The binder covers a patch of helices and loops on a NADAR domain-containing protein from Agaricomycetidae. One target helix presents a phenylalanine and a proline side by side, while nearby loops offer more aromatic rings and several hydrogen-bonding groups.

Target sequence: MPVPEPAEPSPPVIPDTRPDIPPSVIRITFDNEYRDFCNHSFHRVLYNNQTYDTAMHLFEAMKFLPDNPQIADNIRLCKNIGDVFPLSANFAQYQRSDWGDVHKTILEEVLYHKYGQNPDVRNLLLSTGSAELVYSDPNDSYWGEGPGGQGQNHLGKALMRVRERLKAMGYKK

Starting minibinder, 68 residues: MKYSSIDDMDPYSKSNLNQAIFLYLLKKKEEGDDDDEEETLKYYAKVFGLSYEDFAKVFKKIEKRFFQ

A model of the two together, with the target as the first chain:
């Protein structure tokens, strides 16, 4: 919401900074209004002068960088989104040995690029304010909340961290 | 096979397998079924390191929830 205060105030502007409505929980599903927060959404990401069709393409490709750029490129050029995970799984023996240690940090960086480069989905992410973001996938207890809500929700956590980074850089709604 | 059963898969690897199944089903719903499903699932089972029998059980579980 733009502030309608004067464009040229003589005294300091003292905005009404009452707290926003208390944070809510926003659930992300593949088919609701937050579906584009899923990593398979068609939001291209430019990384190191190469274009990836989705954040998922980039995230899976980064398993093989820097040591196996040809495998990363095969994943980047994968046209069928349903084949991206099977393709990376086929080459699992060549993925970087530290992937278990770095993949959550790498996901956050991938998402930082996705939302930094795609204004429509960036504005949607910023519109969630301070709400808790939950990836509501009953089949995913690692990135999502799982069947009983006891999952780690690492995607939601990464999205909330990216949301705060974007605010700190001065992006608005 | 990398895993002797589903229960041997770490949670991150399970997430990847489940996402692959989800995206396969999403593509099938949006574009129709013009592939040999059994051959595709055998390939997925192989690359995820599971027997076809174990993979097919997970596939059916996710398929049931996807189409509810």
């Amino acid at each position: 919401m733009p502030v309608p205060e004067p464009a040229e105030p003589s005294p300091p502007v003292i905005p009404d900074t009452r707290p926003d409505i208390p944070p809510s929980v926003i659930r992300i599903t593949f088919d609701n209004e937050y579906r584009d927060f899923c990593n398979h959404s068609f939001h291209r990401v430019l990384y190191n002068n190469q274009t990836y069709d989705t954040a998922m393409h980039l995230f899976e490709a980064m398993k093989f960088l820097p040591d196996n750029p040809q495998i990363a490129d095969n994943i980047r050029l994968c046209k069928n989104i349903g084949d991206v995970f099977p393709l990376s799984a086929n080459f699992a023996q060549y993925q970087r040995s530290d992937w278990g240690d770095v993949h959550k940090t790498i996901l956050e960086e991938v998402l930082y690029h996705k939302y930094g480069q795609n204004p429509d989905v960036r504005n949607l992410l910023l519109s969630t304010g301070s709400a808790e973001l939950v990836y509501s996938d009953p089949n995913d207890s690692y990135w999502g909340e799982g069947p009983g809500g006891q999952g780690q929700n690492h995607l939601g956590k990464a999205l909330m961290r990216v949301r705060e980074r974007l605010k700190a850089m001065g992006y608005k709604k | 096979m990398k895993y002797s059963s589903i229960d041997d898969m770490d949670p991150y690897s399970k997430s990847n397998l489940n996402q692959a199944i989800f995206l396969y089903l999403l593509k099938k719903k949006e574009e129709g079924d013009d592939d040999d499903e059994e051959e595709t699932l055998k390939y997925y089972a192989k690359v995820f390191g599971l027997s076809y029998e174990d993979f097919a059980k997970v596939f059916k579980k996710i398929e049931k929830r996807f189409f509810q």

The binder's first helix supplies most of the interface. Its second lies against the target around P86, and its third reaches target F30 and N139. Each candidate changes the parent sequence, meaning the best design so far. All structures and effects on binding here are computed estimates, not measurements.

## S15Y and V47Y

How does S15Y with V47Y stack up against the parent sequence?

Result: Far behind it in predicted binding. In the parent, S15 on helix 1 hydrogen-bonds to target D140, and V47 on helix 2 rests against target P86, A89 and N90. The candidate cannot be placed reliably, so its contacts are unknown. The tyrosines may be too bulky, though their effects cannot be separated.

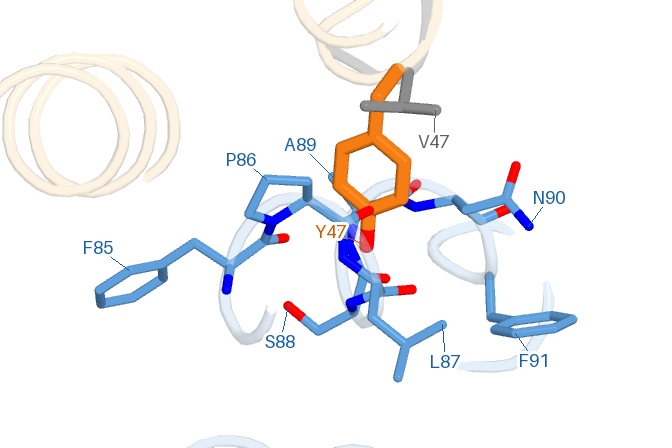
V47Y laid onto the parent's pose, with the old side chain gray, the new one orange and target residues, including P86, A89 and N90, blue. Throughout, dashed lines are the polar contacts of just the one model drawn; the text follows the consensus of the predictions, so the two can differ.

## L26F

If only changes that improve binding make the cut, does L26F qualify?

Result: It doesn't; predicted binding is flat. L26 on helix 1 only grazes target H40, and the larger phenylalanine finds no lasting partner.

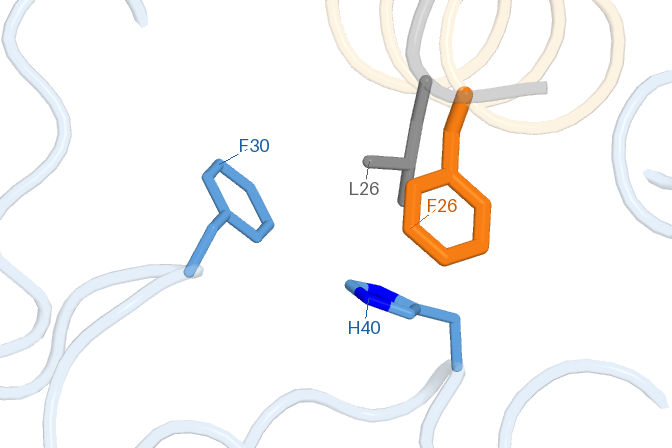
L26F with target F30 and H40.

## I62P and R65L

Do I62P and R65L strengthen or weaken the complex?

Result: They are predicted to do neither. On helix 3, proline keeps isoleucine's contact with target N139, while leucine drops arginine's faint touch on target P138 and N139. New hydrogen bonds, from binder N18 to target D137 and from the backbone of binder E63 to target N139, bring no net benefit.

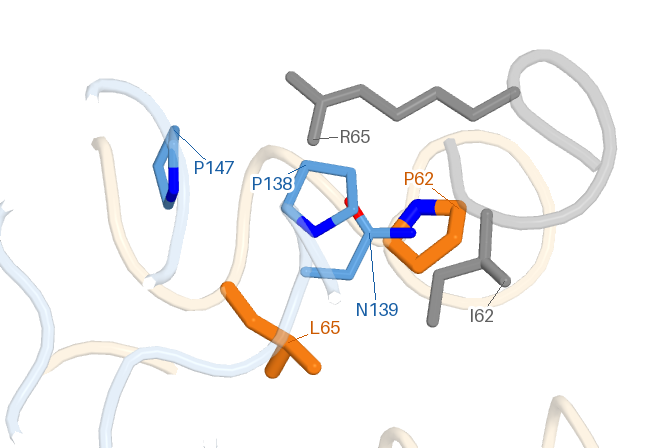
I62P and R65L with target P138, N139 and P147.

## Y12E and L23N

Does binding get worse or better with Y12E and L23N?

Result: Most likely neither, by the prediction. On helix 1, glutamate keeps Y12's hydrogen bond to target W99 and its contacts with H103 and Y142, but loses the ring's packing against W99 and W143. Asparagine trades L23's contacts with target H40, M56 and F85 for I81. The contacts don't explain why this costs so little.

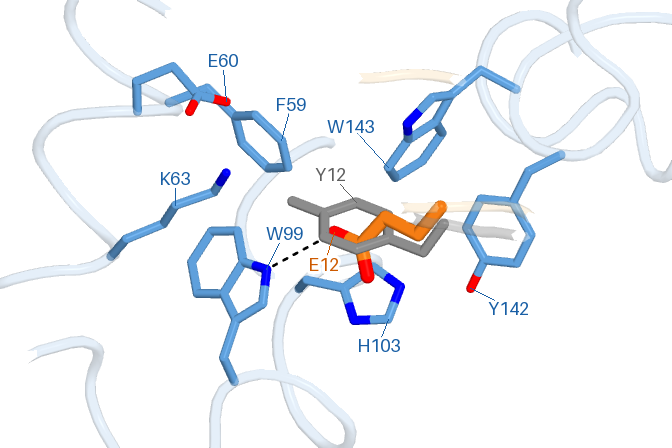
Y12E with target W99, H103, Y142 and W143.

## A20M

How does A20M compare with the parent sequence?

Result: Roughly level in modelled binding. A20 on helix 1 sits against target P86, and methionine also reaches F85. There seems to be room for a longer side chain, but little reward.

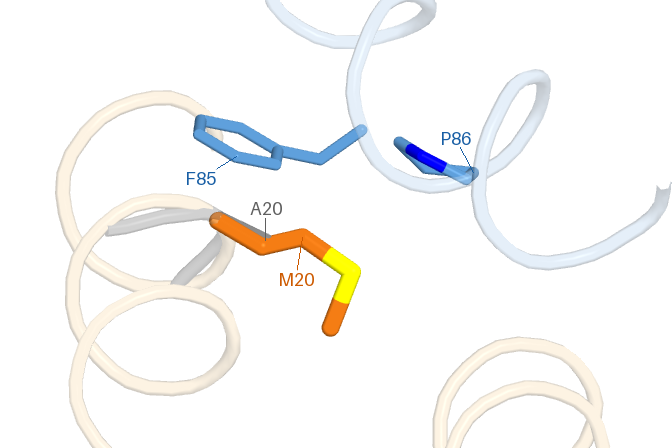
A20M with target F85 and P86.

## L23V

Does L23V qualify as an improvement?

Result: It doesn't; computed binding holds steady. The shorter valine still meets target H40 and M56 and exchanges F85 for I81. Shifts elsewhere may cancel out: binder Y43 gains contact with target P86, for example, while binder N16 loses target F85.

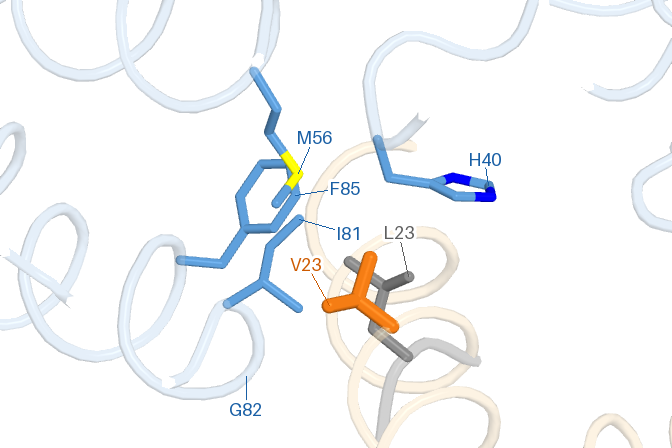
L23V with target H40, M56, I81 and F85.

## F48P

Does F48P strengthen or weaken the complex?

Result: It weakens the modelled complex greatly. F48 on helix 2 lies against target F85, P86 and A89, whereas proline makes no stable contact. Uncovering this hydrophobic patch is probably costly, and proline, lacking a backbone NH, may also distort the helix.

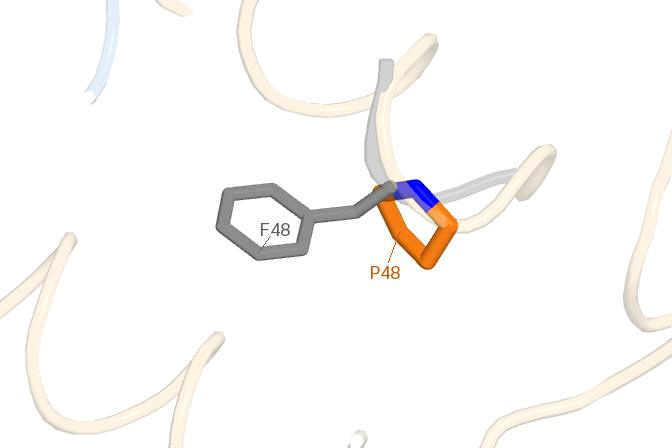
F48P, with the parent binder laid onto the new pose and no target residue near enough to draw.

## Y12F

Is binding worse or better with Y12F?

Result: Worse, the prediction suggests. The ring still contacts target W99, H103, Y142 and W143, but removing the hydroxyl removes the hydrogen bond to W99. Binder I62 also parts from target N139. A large ring with no polar tip may suit this site poorly.

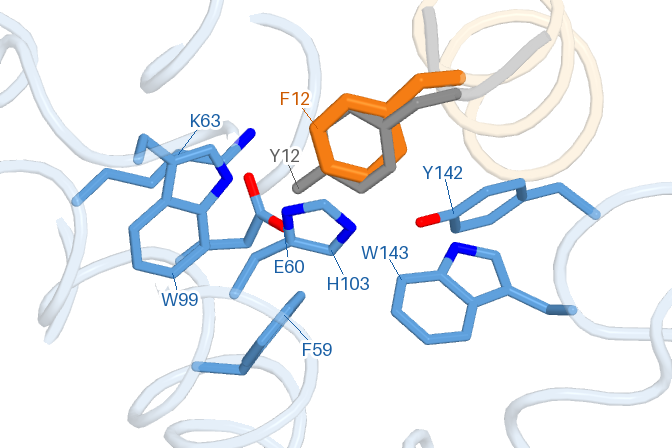
Y12F with target W99, H103, Y142 and W143.

## A20L

Where does A20L stand against the parent sequence?

Result: About level in predicted binding. Like methionine, leucine adds target F85 to alanine's contact with P86, while binder I62 loses target N139. Extra hydrophobic bulk here again seems to buy little.

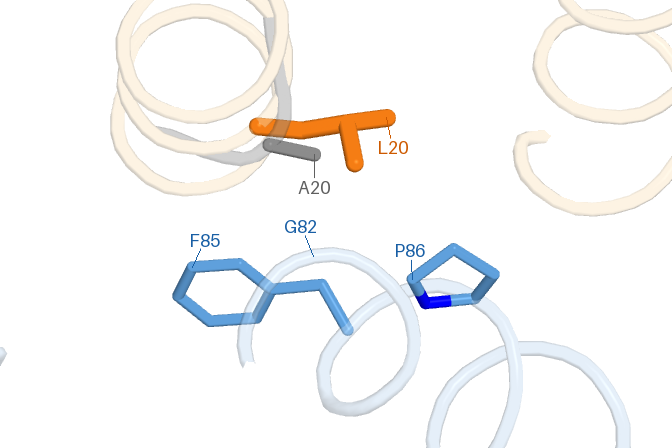
A20L with target G82, F85 and P86.

## S15W

If a change must improve binding to earn a place, does S15W earn one?

Result: It doesn't; expected binding falls sharply. Tryptophan hydrogen-bonds to target D140, as serine does, and adds packing against F85, D140 and W143. But binder P11 and Y12 both lose target Y142, and Y12 also loses H103. The large ring probably pushes this end of helix 1 out of place, which would fit the candidate containing S15Y too.

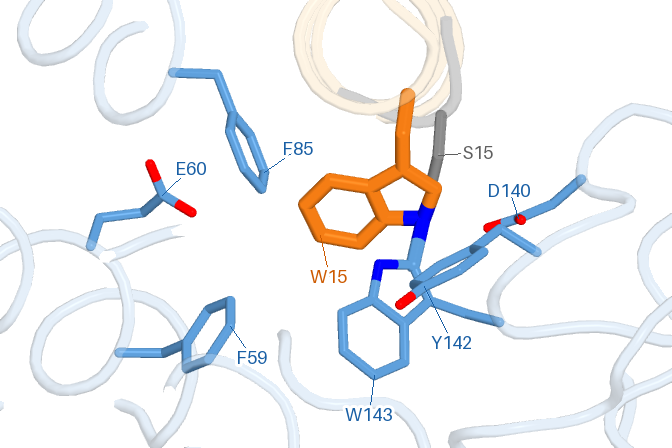
S15W with target F85, D140, Y142 and W143.

## Q19M

Does Q19M make the complex stronger or weaker?

Result: Stronger, as modelled. Q19 on helix 1 contacts only target F85, while methionine also reaches F30 and H40. A flexible, nonpolar chain plausibly suits these rings better than an amide does. Some packing is lost elsewhere, including binder Y12 against target W99 and binder L23 against F85. Q19M joins the parent sequence.

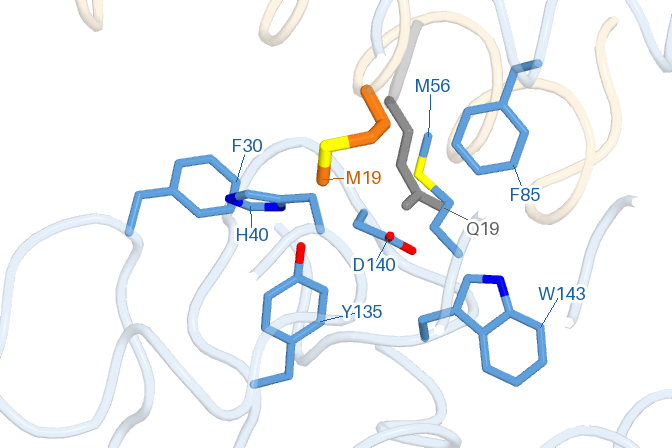
Q19M with target F30, H40 and F85.

## A20T and V47A

Do A20T and V47A make binding worse or better?

Result: Better, according to the prediction. Threonine keeps position 20 against target P86. Alanine at 47 also keeps P86, giving up valine's contacts with A89 and N90. Binder L23 gains target G82, and binder Y43 shifts its packing from target N90 to P86. The helices may settle more comfortably, but neither change can be credited alone. Both join Q19M in the parent sequence.

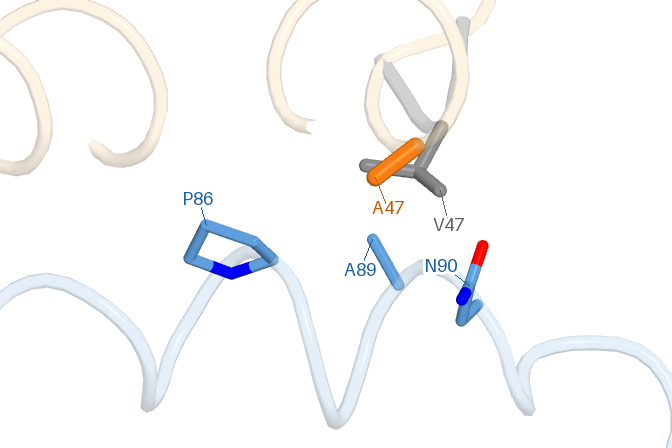
V47A with target P86, A89 and N90.

## M19R

How does M19R measure up to the parent sequence?

Result: Behind it in computed binding. Arginine keeps target F85 but loses methionine's contacts with F30 and H40. Length alone is apparently not enough, and a charged tip probably fits poorly among these rings.

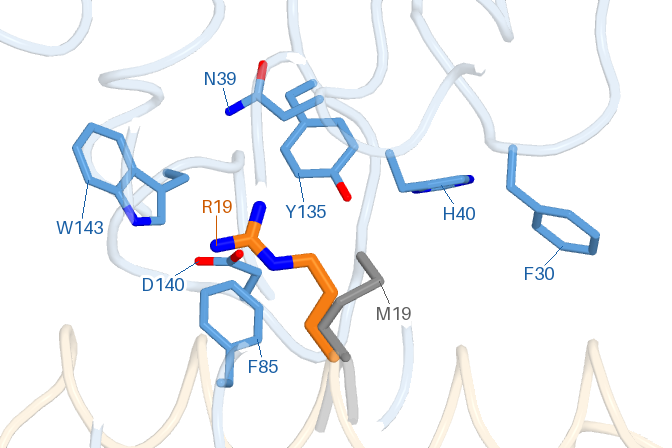
M19R with target F30, H40 and F85.

## N16W and F22I

Do N16W and F22I qualify as a gain in binding?

Result: They don't; predicted binding drops steeply. On helix 1, tryptophan extends N16's contact with target F85 to K63 and A89, and isoleucine keeps F22's contact with target F30. However, binder M19 loses target H40, and binder F48 loses target P86. Tryptophan may crowd its neighbours, though F22I could share the blame.

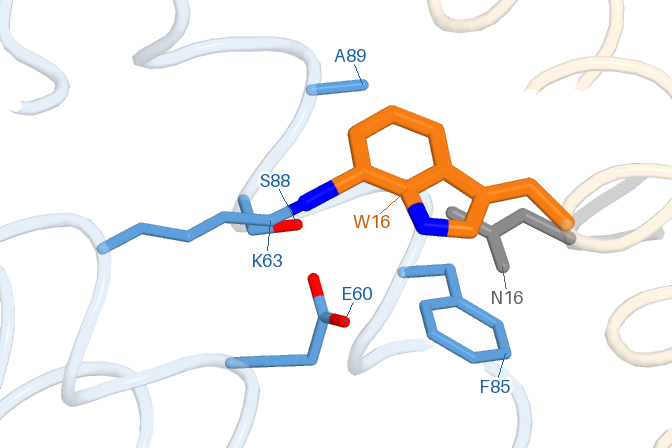
N16W with target K63, F85 and A89.

## Y12I

Does Y12I tighten or loosen the complex?

Result: It is expected to do neither. Isoleucine keeps target Y142, exchanges W143 for H103 and loses the hydrogen bond to W99. That bond therefore seems dispensable in this parent, and the contacts don't explain why phenylalanine carries a cost that isoleucine avoids.

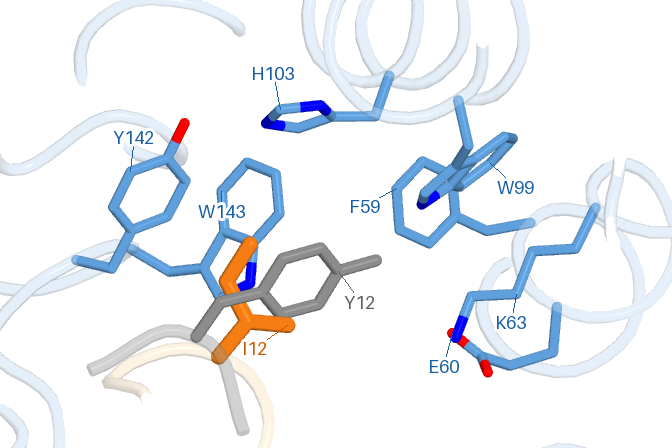
Y12I with target W99, H103, Y142 and W143.

## What this target wants

The best design carries Q19M, A20T and V47A. It is predicted to bind far better than the start, with a confidently modelled interface.

Final sequence: MKYSSIDDMDPYSKSNLNMTIFLYLLKKKEEGDDDDEEETLKYYAKAFGLSYEDFAKVFKKIEKRFFQ

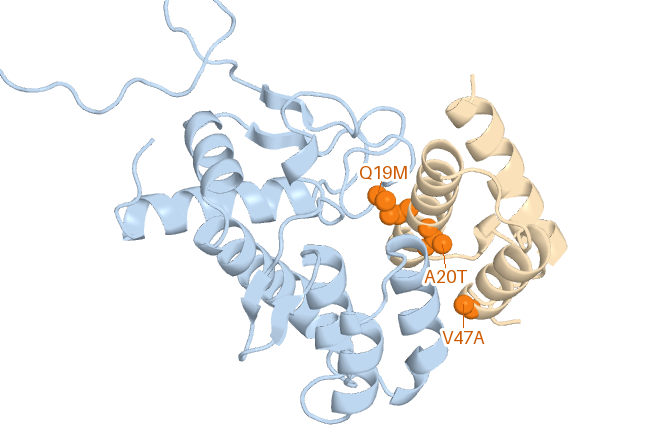
The whole final complex, with the target pale blue, the binder pale orange and the side chains of Q19M, A20T and V47A as orange spheres.

On binder helix 1, the predictions favor a flexible, nonpolar methionine at 19, spanning target F30, H40 and F85, and a small serine at 15, hydrogen-bonded to target D140. On helix 2, they favor keeping aromatic F48 against target F85 and P86. Threonine at 20 and alanine at 47, both beside target P86, are favored as a pair. Binder Y44 hydrogen-bonds to target D83 and the backbone of G82, though no candidate tests it.

Binder positions 23, 26, 62 and 65 appear tolerant of the changes tried. Position 12 accepts tyrosine, isoleucine or, alongside L23N, glutamate, but fares worse with phenylalanine.

The predictions argue against large rings at binder position 15, arginine at 19, proline at 48, and N16W combined with F22I. Above all, they discourage bulk that gains contacts of its own while its neighbours lose theirs.